# Mutations in a nanobody designed against a bacterial plasmid stabilization protein

The target was a bacterial plasmid stabilization protein.

Target sequence: MNYAFHPEALQEYLDGVSWYAHISPRVAEAFILDAEGAIERILTHPRAWPVLEDDVRRCLLKRFPFAIYYCIEDAAITLYAVMHTSRRPGYWRSRTE

Starting nanobody, numbered sequentially along the chain: EVQLVESGGGLVQPGGSLRLSCAASGFSISLRRMAWFRQAPGKEREFVAESDIGAPTKYGASVVGRFTMSRDDSKNTVYLQMNSLRAEDTAVYYCAAGLPGVDSDEYSYWGQGTLVTVSS

Co-folded model of the target and the binder:
Amino acid sequence: MNYAFHPEALQEYLDGVSWYAHISPRVAEAFILDAEGAIERILTHPRAWPVLEDDVRRCLLKRFPFAIYYCIEDAAITLYAVMHTSRRPGYWRSRTE
Amino acid sequence: EVQLVESGGGLVQPGGSLRLSCAASGFSISLRRMAWFRQAPGKEREFVAESDIGAPTKYGASVVGRFTMSRDDSKNTVYLQMNSLRAEDTAVYYCAAGLPGVDSDEYSYWGQGTLVTVSS
């Protein structure tokens, strides 16, 4: 199963990497690996998490305070947000159209 | 555990072509900035090409128009297609992986390199 970032979700991922890189490259590497693991879990078991709204589902990272919001569209996954868990959901709704 | 392994180097005549591969293990290239560098005997390491997420591929001035970098995320592999090879392209070619989206010349992982020799 393939996946793609919505452009704004990609920017959120890159912002996260940049934020942790300012702490250290090692912390940024750990963040990348955690995001990688979350995406792998989504691709392996795309329906394991409940639908929250408008077919959007959420997978939490294991070590960092982030969640990946995604939809299943035909045979592919679209990642709509890479959201810090201190933010309230909803700002990404326009991304799903 | 993390590895980058280059292959495809060898002896080629001027004007010839080679395709280099760099297979990654222990991480996914799809979430990272990937690059090719080369080092000729007695010279400093030289930037060849870079592929970053969401950005166009960048090339060094000495190779632009002749070399093409690509990715195959399903095989976790990057490629360097080298056409119109010249004697000055003789070098050990290295694959590298770094943090995506960061304006940095630093790379976290490097391969051991593959030798390309352009000689008649």

All structures and outcomes below were computed rather than measured, and real binding may differ from these predictions.

## Round 1: R32N and L99F

Nanobody R32, in CDR1, formed a salt bridge with target E29 and lay against target I32, while L99, in CDR3, contacted target A28. Together, R32N and L99F were predicted to destabilize the complex severely. The variant could not be placed reliably on the target. Loss of the charge pair or added bulk at position 99 may have been responsible. The starting design remained the parent sequence.

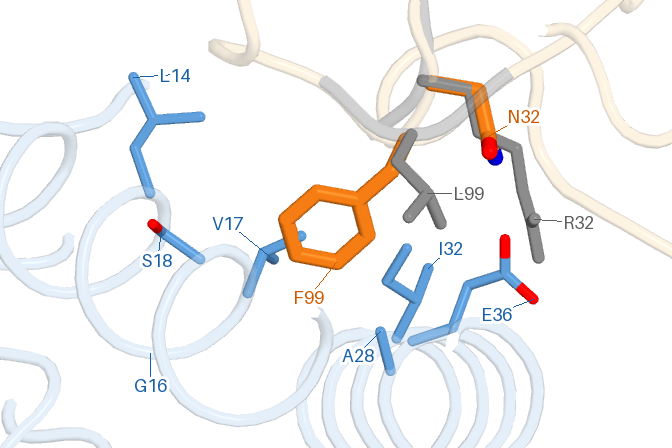
R32N and L99F overlaid on the parent pose near target V17, A28, I32 and E36, with old side chains gray, new ones orange and target residues blue. The close-ups each come from a single predicted structure, whose polar contacts are dashed; the text goes by what most predictions agree on, which may be fewer bonds.

## Round 2: S30R and G54M

S30, in CDR1, hydrogen-bonded to target Y3, whereas G54, in CDR2, had no consistent partner. With S30R and G54M, predicted affinity rose, and the variant became the parent sequence. R30 lay along target Y3 and hydrogen-bonded to its backbone, and M54 reached target L10 and L14. The added burial probably outweighed the packing lost between nanobody S28 and target E36 and between nanobody L31 and target I39, although neither mutation was tested alone.

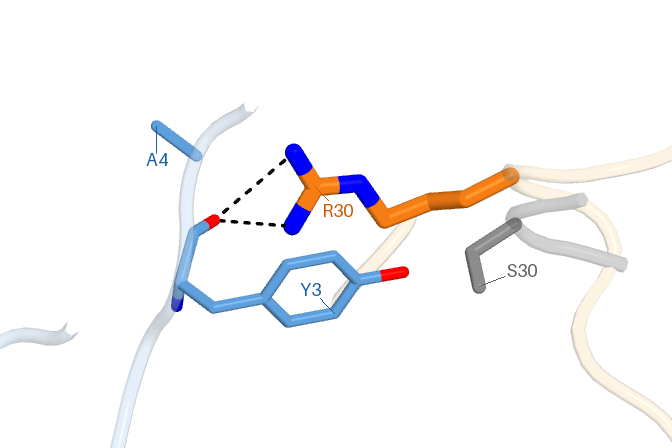
S30R beside target Y3 and A4.

## Round 3: G101E

G101E introduced an acidic side chain at a CDR3 glycine that only grazed target L14. The mutation was predicted to be highly damaging and was discarded. No dependable binding geometry emerged, perhaps because glutamate was too large or too polar to sit close to this hydrophobic surface.

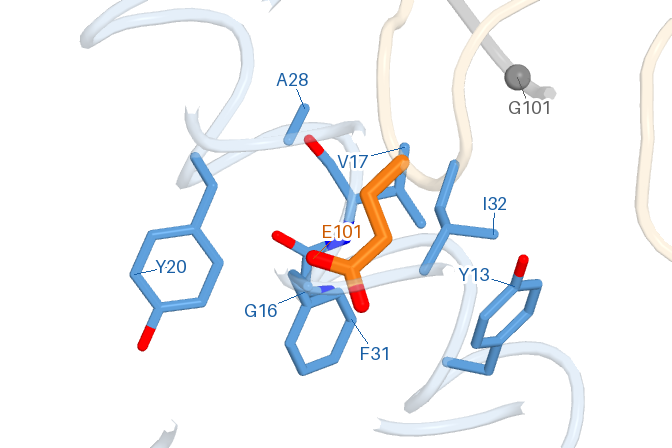
G101E overlaid on the parent pose among target Y13, V17, Y20, F31 and I32.

## Round 4: G101L

G101L put a nonpolar side chain at the same glycine near target L14. Predicted affinity fell sharply, and G101 was retained. L101 did pack against target L14, but nanobody L31, I53 and M54 lost packing with target E36, L10 and L14, respectively. Since charged and nonpolar replacements both fared poorly, the loop probably depended on the small size or backbone freedom of glycine.

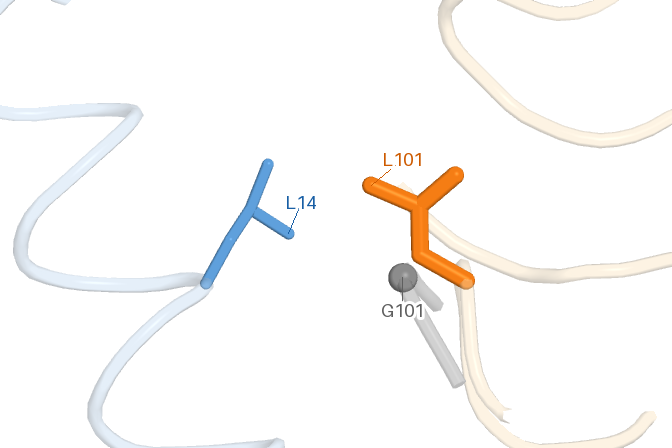
G101L beside target L14.

## Round 5: R30N and R32S

R30N and R32S replaced two CDR1 arginines with short polar residues. R30 had engaged target Y3, and R32 now formed salt bridges with both target E29 and E36 while resting on target I32. The pair was predicted to destabilize the complex greatly and was dropped. The variant's placement was too uncertain to assign contacts, but the shorter, neutral side chains presumably lacked the reach and charge of arginine.

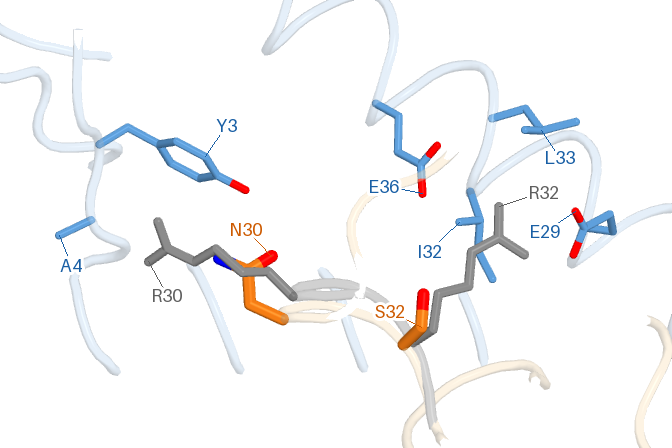
R30N and R32S overlaid on the parent pose near target Y3, E29, I32 and E36.

## Round 6: M54Q

M54Q exchanged the CDR2 methionine touching target L10 and L14 for a polar residue of similar length. It was predicted to be tolerated, with no clear gain, so the parent sequence kept M54. Q54 still packed against target L10 but not L14, suggesting that the latter contact contributed little from this position.

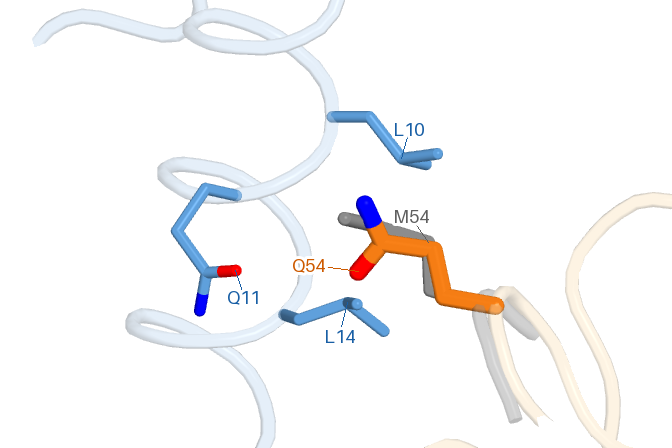
M54Q with target L10, Q11 and L14.

## Round 7: P100F and G101P

In CDR3, P100 nestled among target Y13, L14, V17 and I32, and G101 brushed target L14. Predicted affinity fell steeply with P100F and G101P, and neither was kept. The complex had no well-defined arrangement. Inserting a large ring and shifting the rigid proline by one position may have distorted a closely fitting turn.

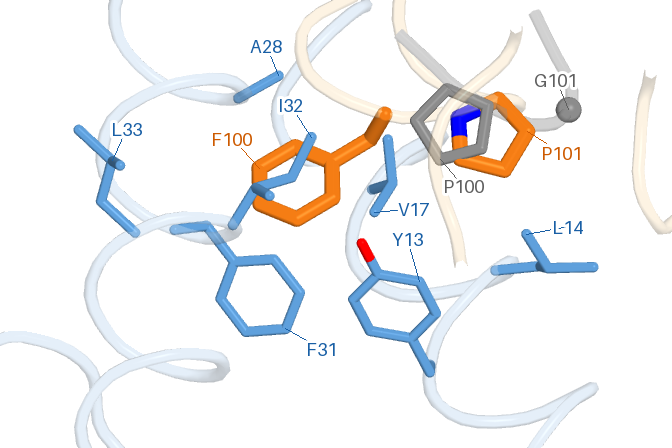
P100F and G101P overlaid on the parent pose with target Y13, L14, V17 and I32.

## Round 8: V102W and S108K

V102W and S108K altered two peripheral CDR3 residues, the first lightly touching target V17, S18 and A21, and the second target E29. The combination was predicted to be very damaging and was set aside. No reliable bound orientation was obtained. Although lysine could in principle pair with target E29, either it or the bulky tryptophan may have disturbed the loop.

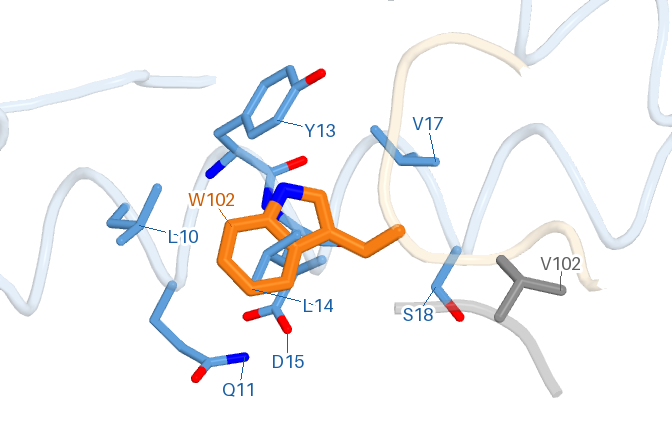
V102W overlaid on the parent pose near target L14, D15, V17 and S18.

## Round 9: L99F and G101I

L99F enlarged the CDR3 leucine resting on target P25 and A28, and G101I added a branched side chain near target L14. These mutations were predicted to destabilize the complex markedly, leaving the parent sequence unchanged. F99 contacted target P25, A28, E29 and I32, and I101 met target L14. Nanobody E106 also gained packing with target P25, and S108 a hydrogen bond to target E29. However, nanobody P100 lost target Y13 and I32, suggesting that the new contacts could not compensate for unseating the proline.

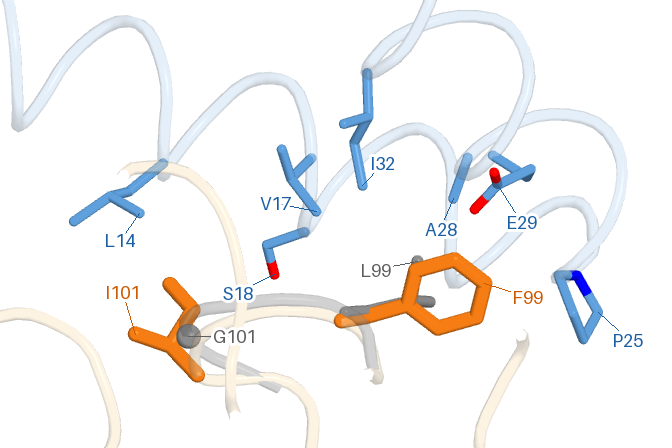
L99F and G101I with target L14, P25, A28, E29 and I32.

## Round 10: L31F

L31, in CDR1, fitted against target F5, Y13 and E36, and its backbone hydrogen-bonded to that tyrosine. L31F caused a large fall in predicted affinity and was not retained. F31 packed against target Y3, F5 and L10 instead. Nanobody R32 lost its salt bridge to target E36, and P100 its contact with target Y13. The ring apparently could not occupy the space that suited leucine.

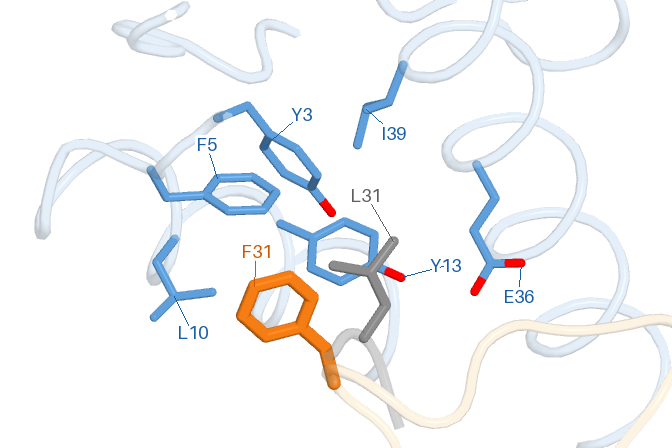
L31F among target Y3, F5, L10, Y13, E36 and I39.

## Round 11: R30K and R32N

R30K preserved the positive charge beside target Y3, while R32N removed the arginine spanning target E29, I32 and E36. The pair was predicted to be severely damaging and was rejected. The nanobody's position was again unresolved. Every variant lacking R32 behaved this way, which pointed to its salt bridges, although each also carried a second mutation.

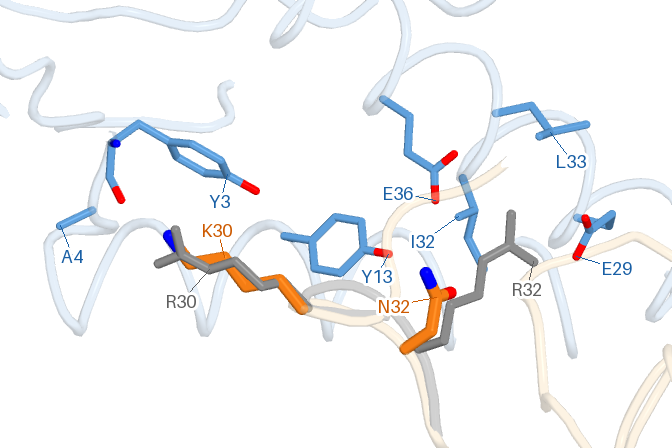
R30K and R32N overlaid on the parent pose near target Y3, E29, I32 and E36.

## Round 12: I53V

I53V trimmed one carbon from the CDR2 residue contacting target L10 and L14. Predicted affinity fell, and the parent sequence kept isoleucine. V53 still touched both leucines, but nanobody P100 lost its packing with target Y13. The smaller side chain may have filled the patch less completely and changed how the nanobody sat.

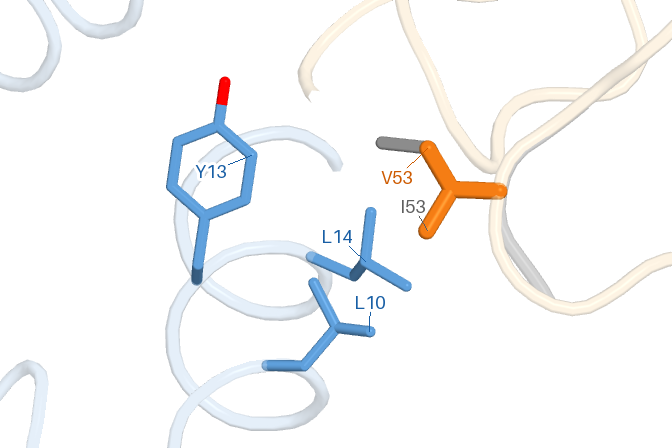
I53V with target L10, Y13 and L14.

## Round 13: M54E and L99Y

Nanobody M54 lay against target L10 and L14, and L99 against target P25 and A28. Combining M54E with L99Y was predicted to destabilize the complex strongly, and both were discarded. No trustworthy contacts could be assigned. As glutamine had been tolerated at position 54, polarity alone was a less likely cause than a negative charge beside the leucines or an aromatic ring at position 99.

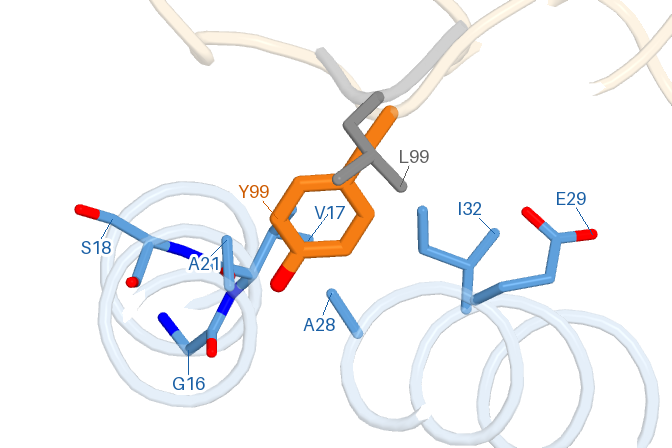
L99Y overlaid on the parent pose near target V17, A21, A28, E29 and I32.

## Round 14: R30M

R30M substituted a long, uncharged side chain for the CDR1 arginine that packed against target Y3 and bonded to its backbone. The mutation was predicted to be damaging and was not adopted. M30 preserved the packing but not the hydrogen bond, implying that the polar tip of arginine contributed something its aliphatic stem could not.

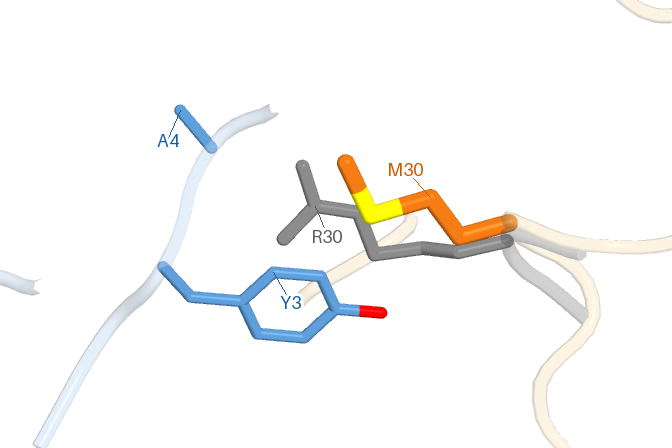
R30M beside target Y3 and A4.

## Round 15: F27L

F27L reduced the size of a CDR1 residue in marginal contact with target E36. It was predicted to stabilize the complex and entered the parent sequence. L27 remained just as peripheral, but its neighbor S28 regained packing against target E36. The benefit may therefore have come indirectly, through the shape of the loop.

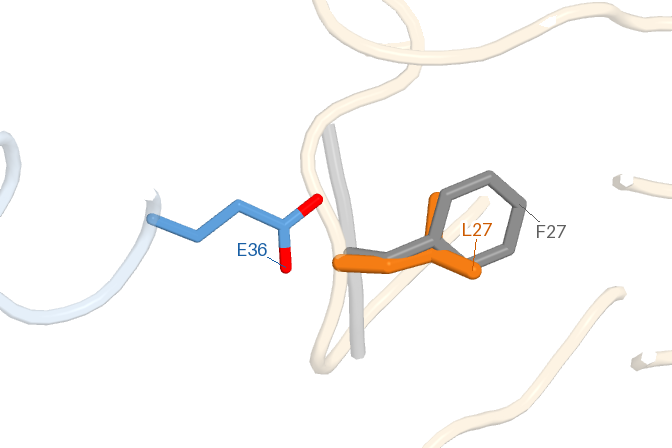
F27L near target E36.

## Round 16: L99P

L99P replaced the CDR3 leucine contacting target P25 and A28 with a proline directly before P100. Predicted affinity fell substantially, so L99 stayed. P99 lost both contacts and only skimmed target V17 and I32. Proline probably lacked the necessary reach and may also have constrained the backbone unfavorably.

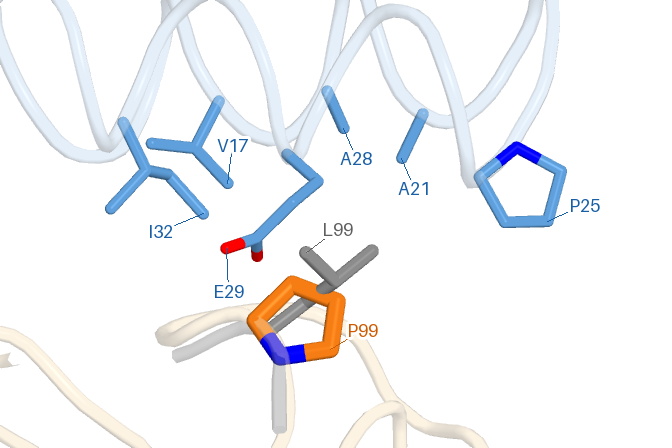
L99P with target V17, P25, A28 and I32.

## Round 17: V102Y and S108F

V102Y and S108F placed aromatic rings in CDR3, where V102 had glancing contact with target V17, S18 and A21, and S108 with target E29. The pair was predicted to be tolerated without clear benefit, and the parent sequence was unchanged. Y102 packed against target A21, and F108 covered target P25, R26 and E29. The contacts did not explain why this extra packing brought no gain.

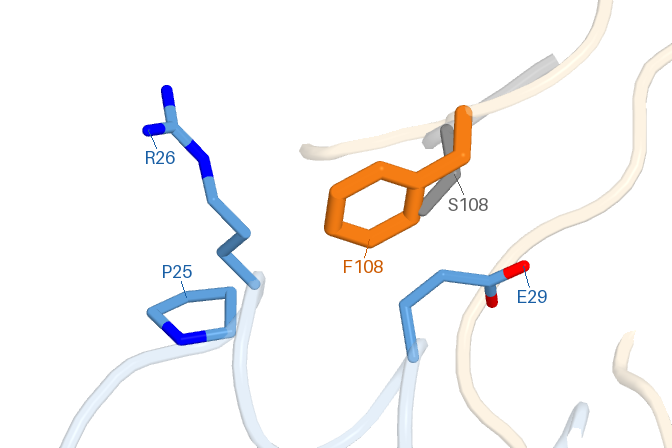
S108F with target P25, R26 and E29.

## Round 18: L31W

Nanobody L31 now sat among target F5, Y13, E36 and I39, with its backbone bonded to target Y13. L31W was predicted to be highly damaging and was dropped. W31 hydrogen-bonded to target Y3 and touched target F5 and L10, while nanobody S108 gained a hydrogen bond to target E29. However, target E36 lost its hydrogen bond and packing with nanobody S28 and its salt bridge with R32. As with phenylalanine, an oversized ring seemed to displace CDR1.

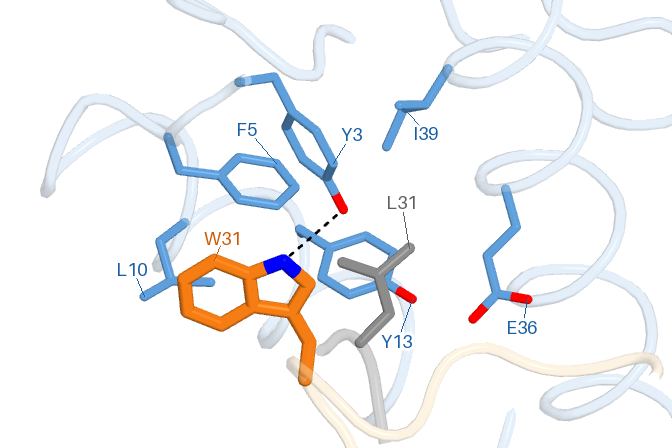
L31W among target Y3, F5, L10, Y13, E36 and I39.

## Round 19: A55R and S108F

A55, in CDR2, had no persistent target contact, and S108, in CDR3, scarcely reached target E29. Together, A55R and S108F were predicted to be advantageous and were carried forward. F108 again covered target P25, R26 and E29, whereas R55 found no steady partner. V102Y might have masked a benefit of F108 in round 17, or R55 might have acted through longer-range electrostatics, but no variant separated these possibilities.

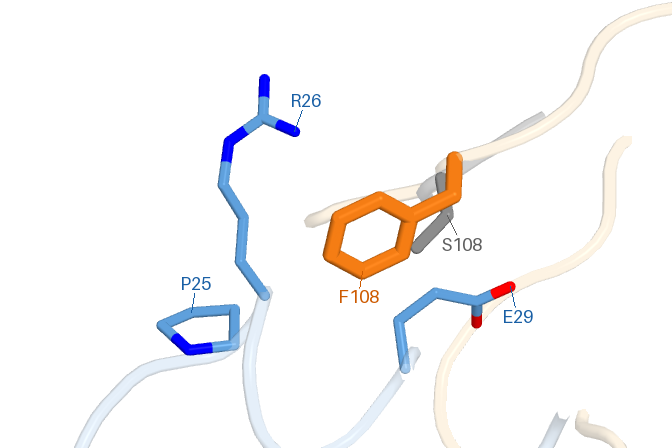
S108F beside target P25, R26 and E29.

## The design carrying F27L, S30R, G54M, A55R and S108F

The round 19 variant was the best overall, with a confidently modelled interface and a predicted affinity far above that of the starting nanobody.

Final sequence: EVQLVESGGGLVQPGGSLRLSCAASGLSIRLRRMAWFRQAPGKEREFVAESDIMRPTKYGASVVGRFTMSRDDSKNTVYLQMNSLRAEDTAVYYCAAGLPGVDSDEYFYWGQGTLVTVSS

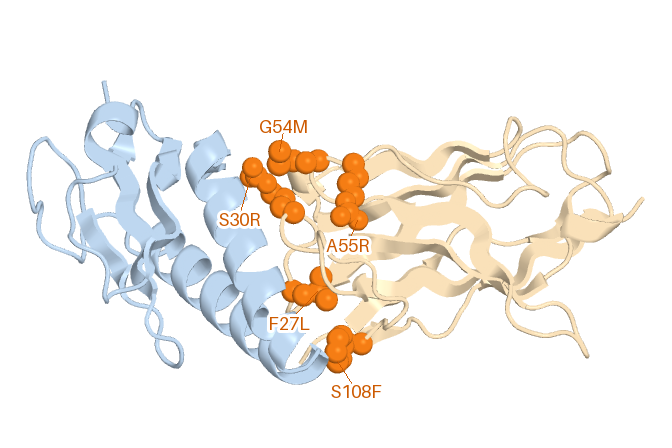
The whole final complex, with the target pale blue, the nanobody pale orange and side chains that differ from the start shown as orange spheres.

The predictions favored a closely fitted, nonaromatic core on the target's helices: nanobody L31 against target F5, Y13 and I39, I53 against target L10 and L14, L99 against target P25 and A28, and P100 against target Y13, L14, V17 and I32, followed by glycine at 101. Polar contacts surrounded this core. Nanobody R32 paired with target E29 and E36, which also hydrogen-bonded to nanobody Y109 and S28, respectively, although these last two were never varied. At position 30, arginine bonded to the backbone of target Y3 and was preferred to methionine.

The nanobody's periphery was more permissive, accommodating leucine at 27, methionine or glutamine at 54, and arginine at 55 together with phenylalanine at 108. The predictions argued against aromatic rings at 31, shortening I53, proline at 99 and replacing G101. On the weaker evidence of paired mutations, they also disfavored losing R32 or P100, aromatic rings at 99, and V102W with S108K. Added contacts brought no predicted benefit when they came at the expense of the core.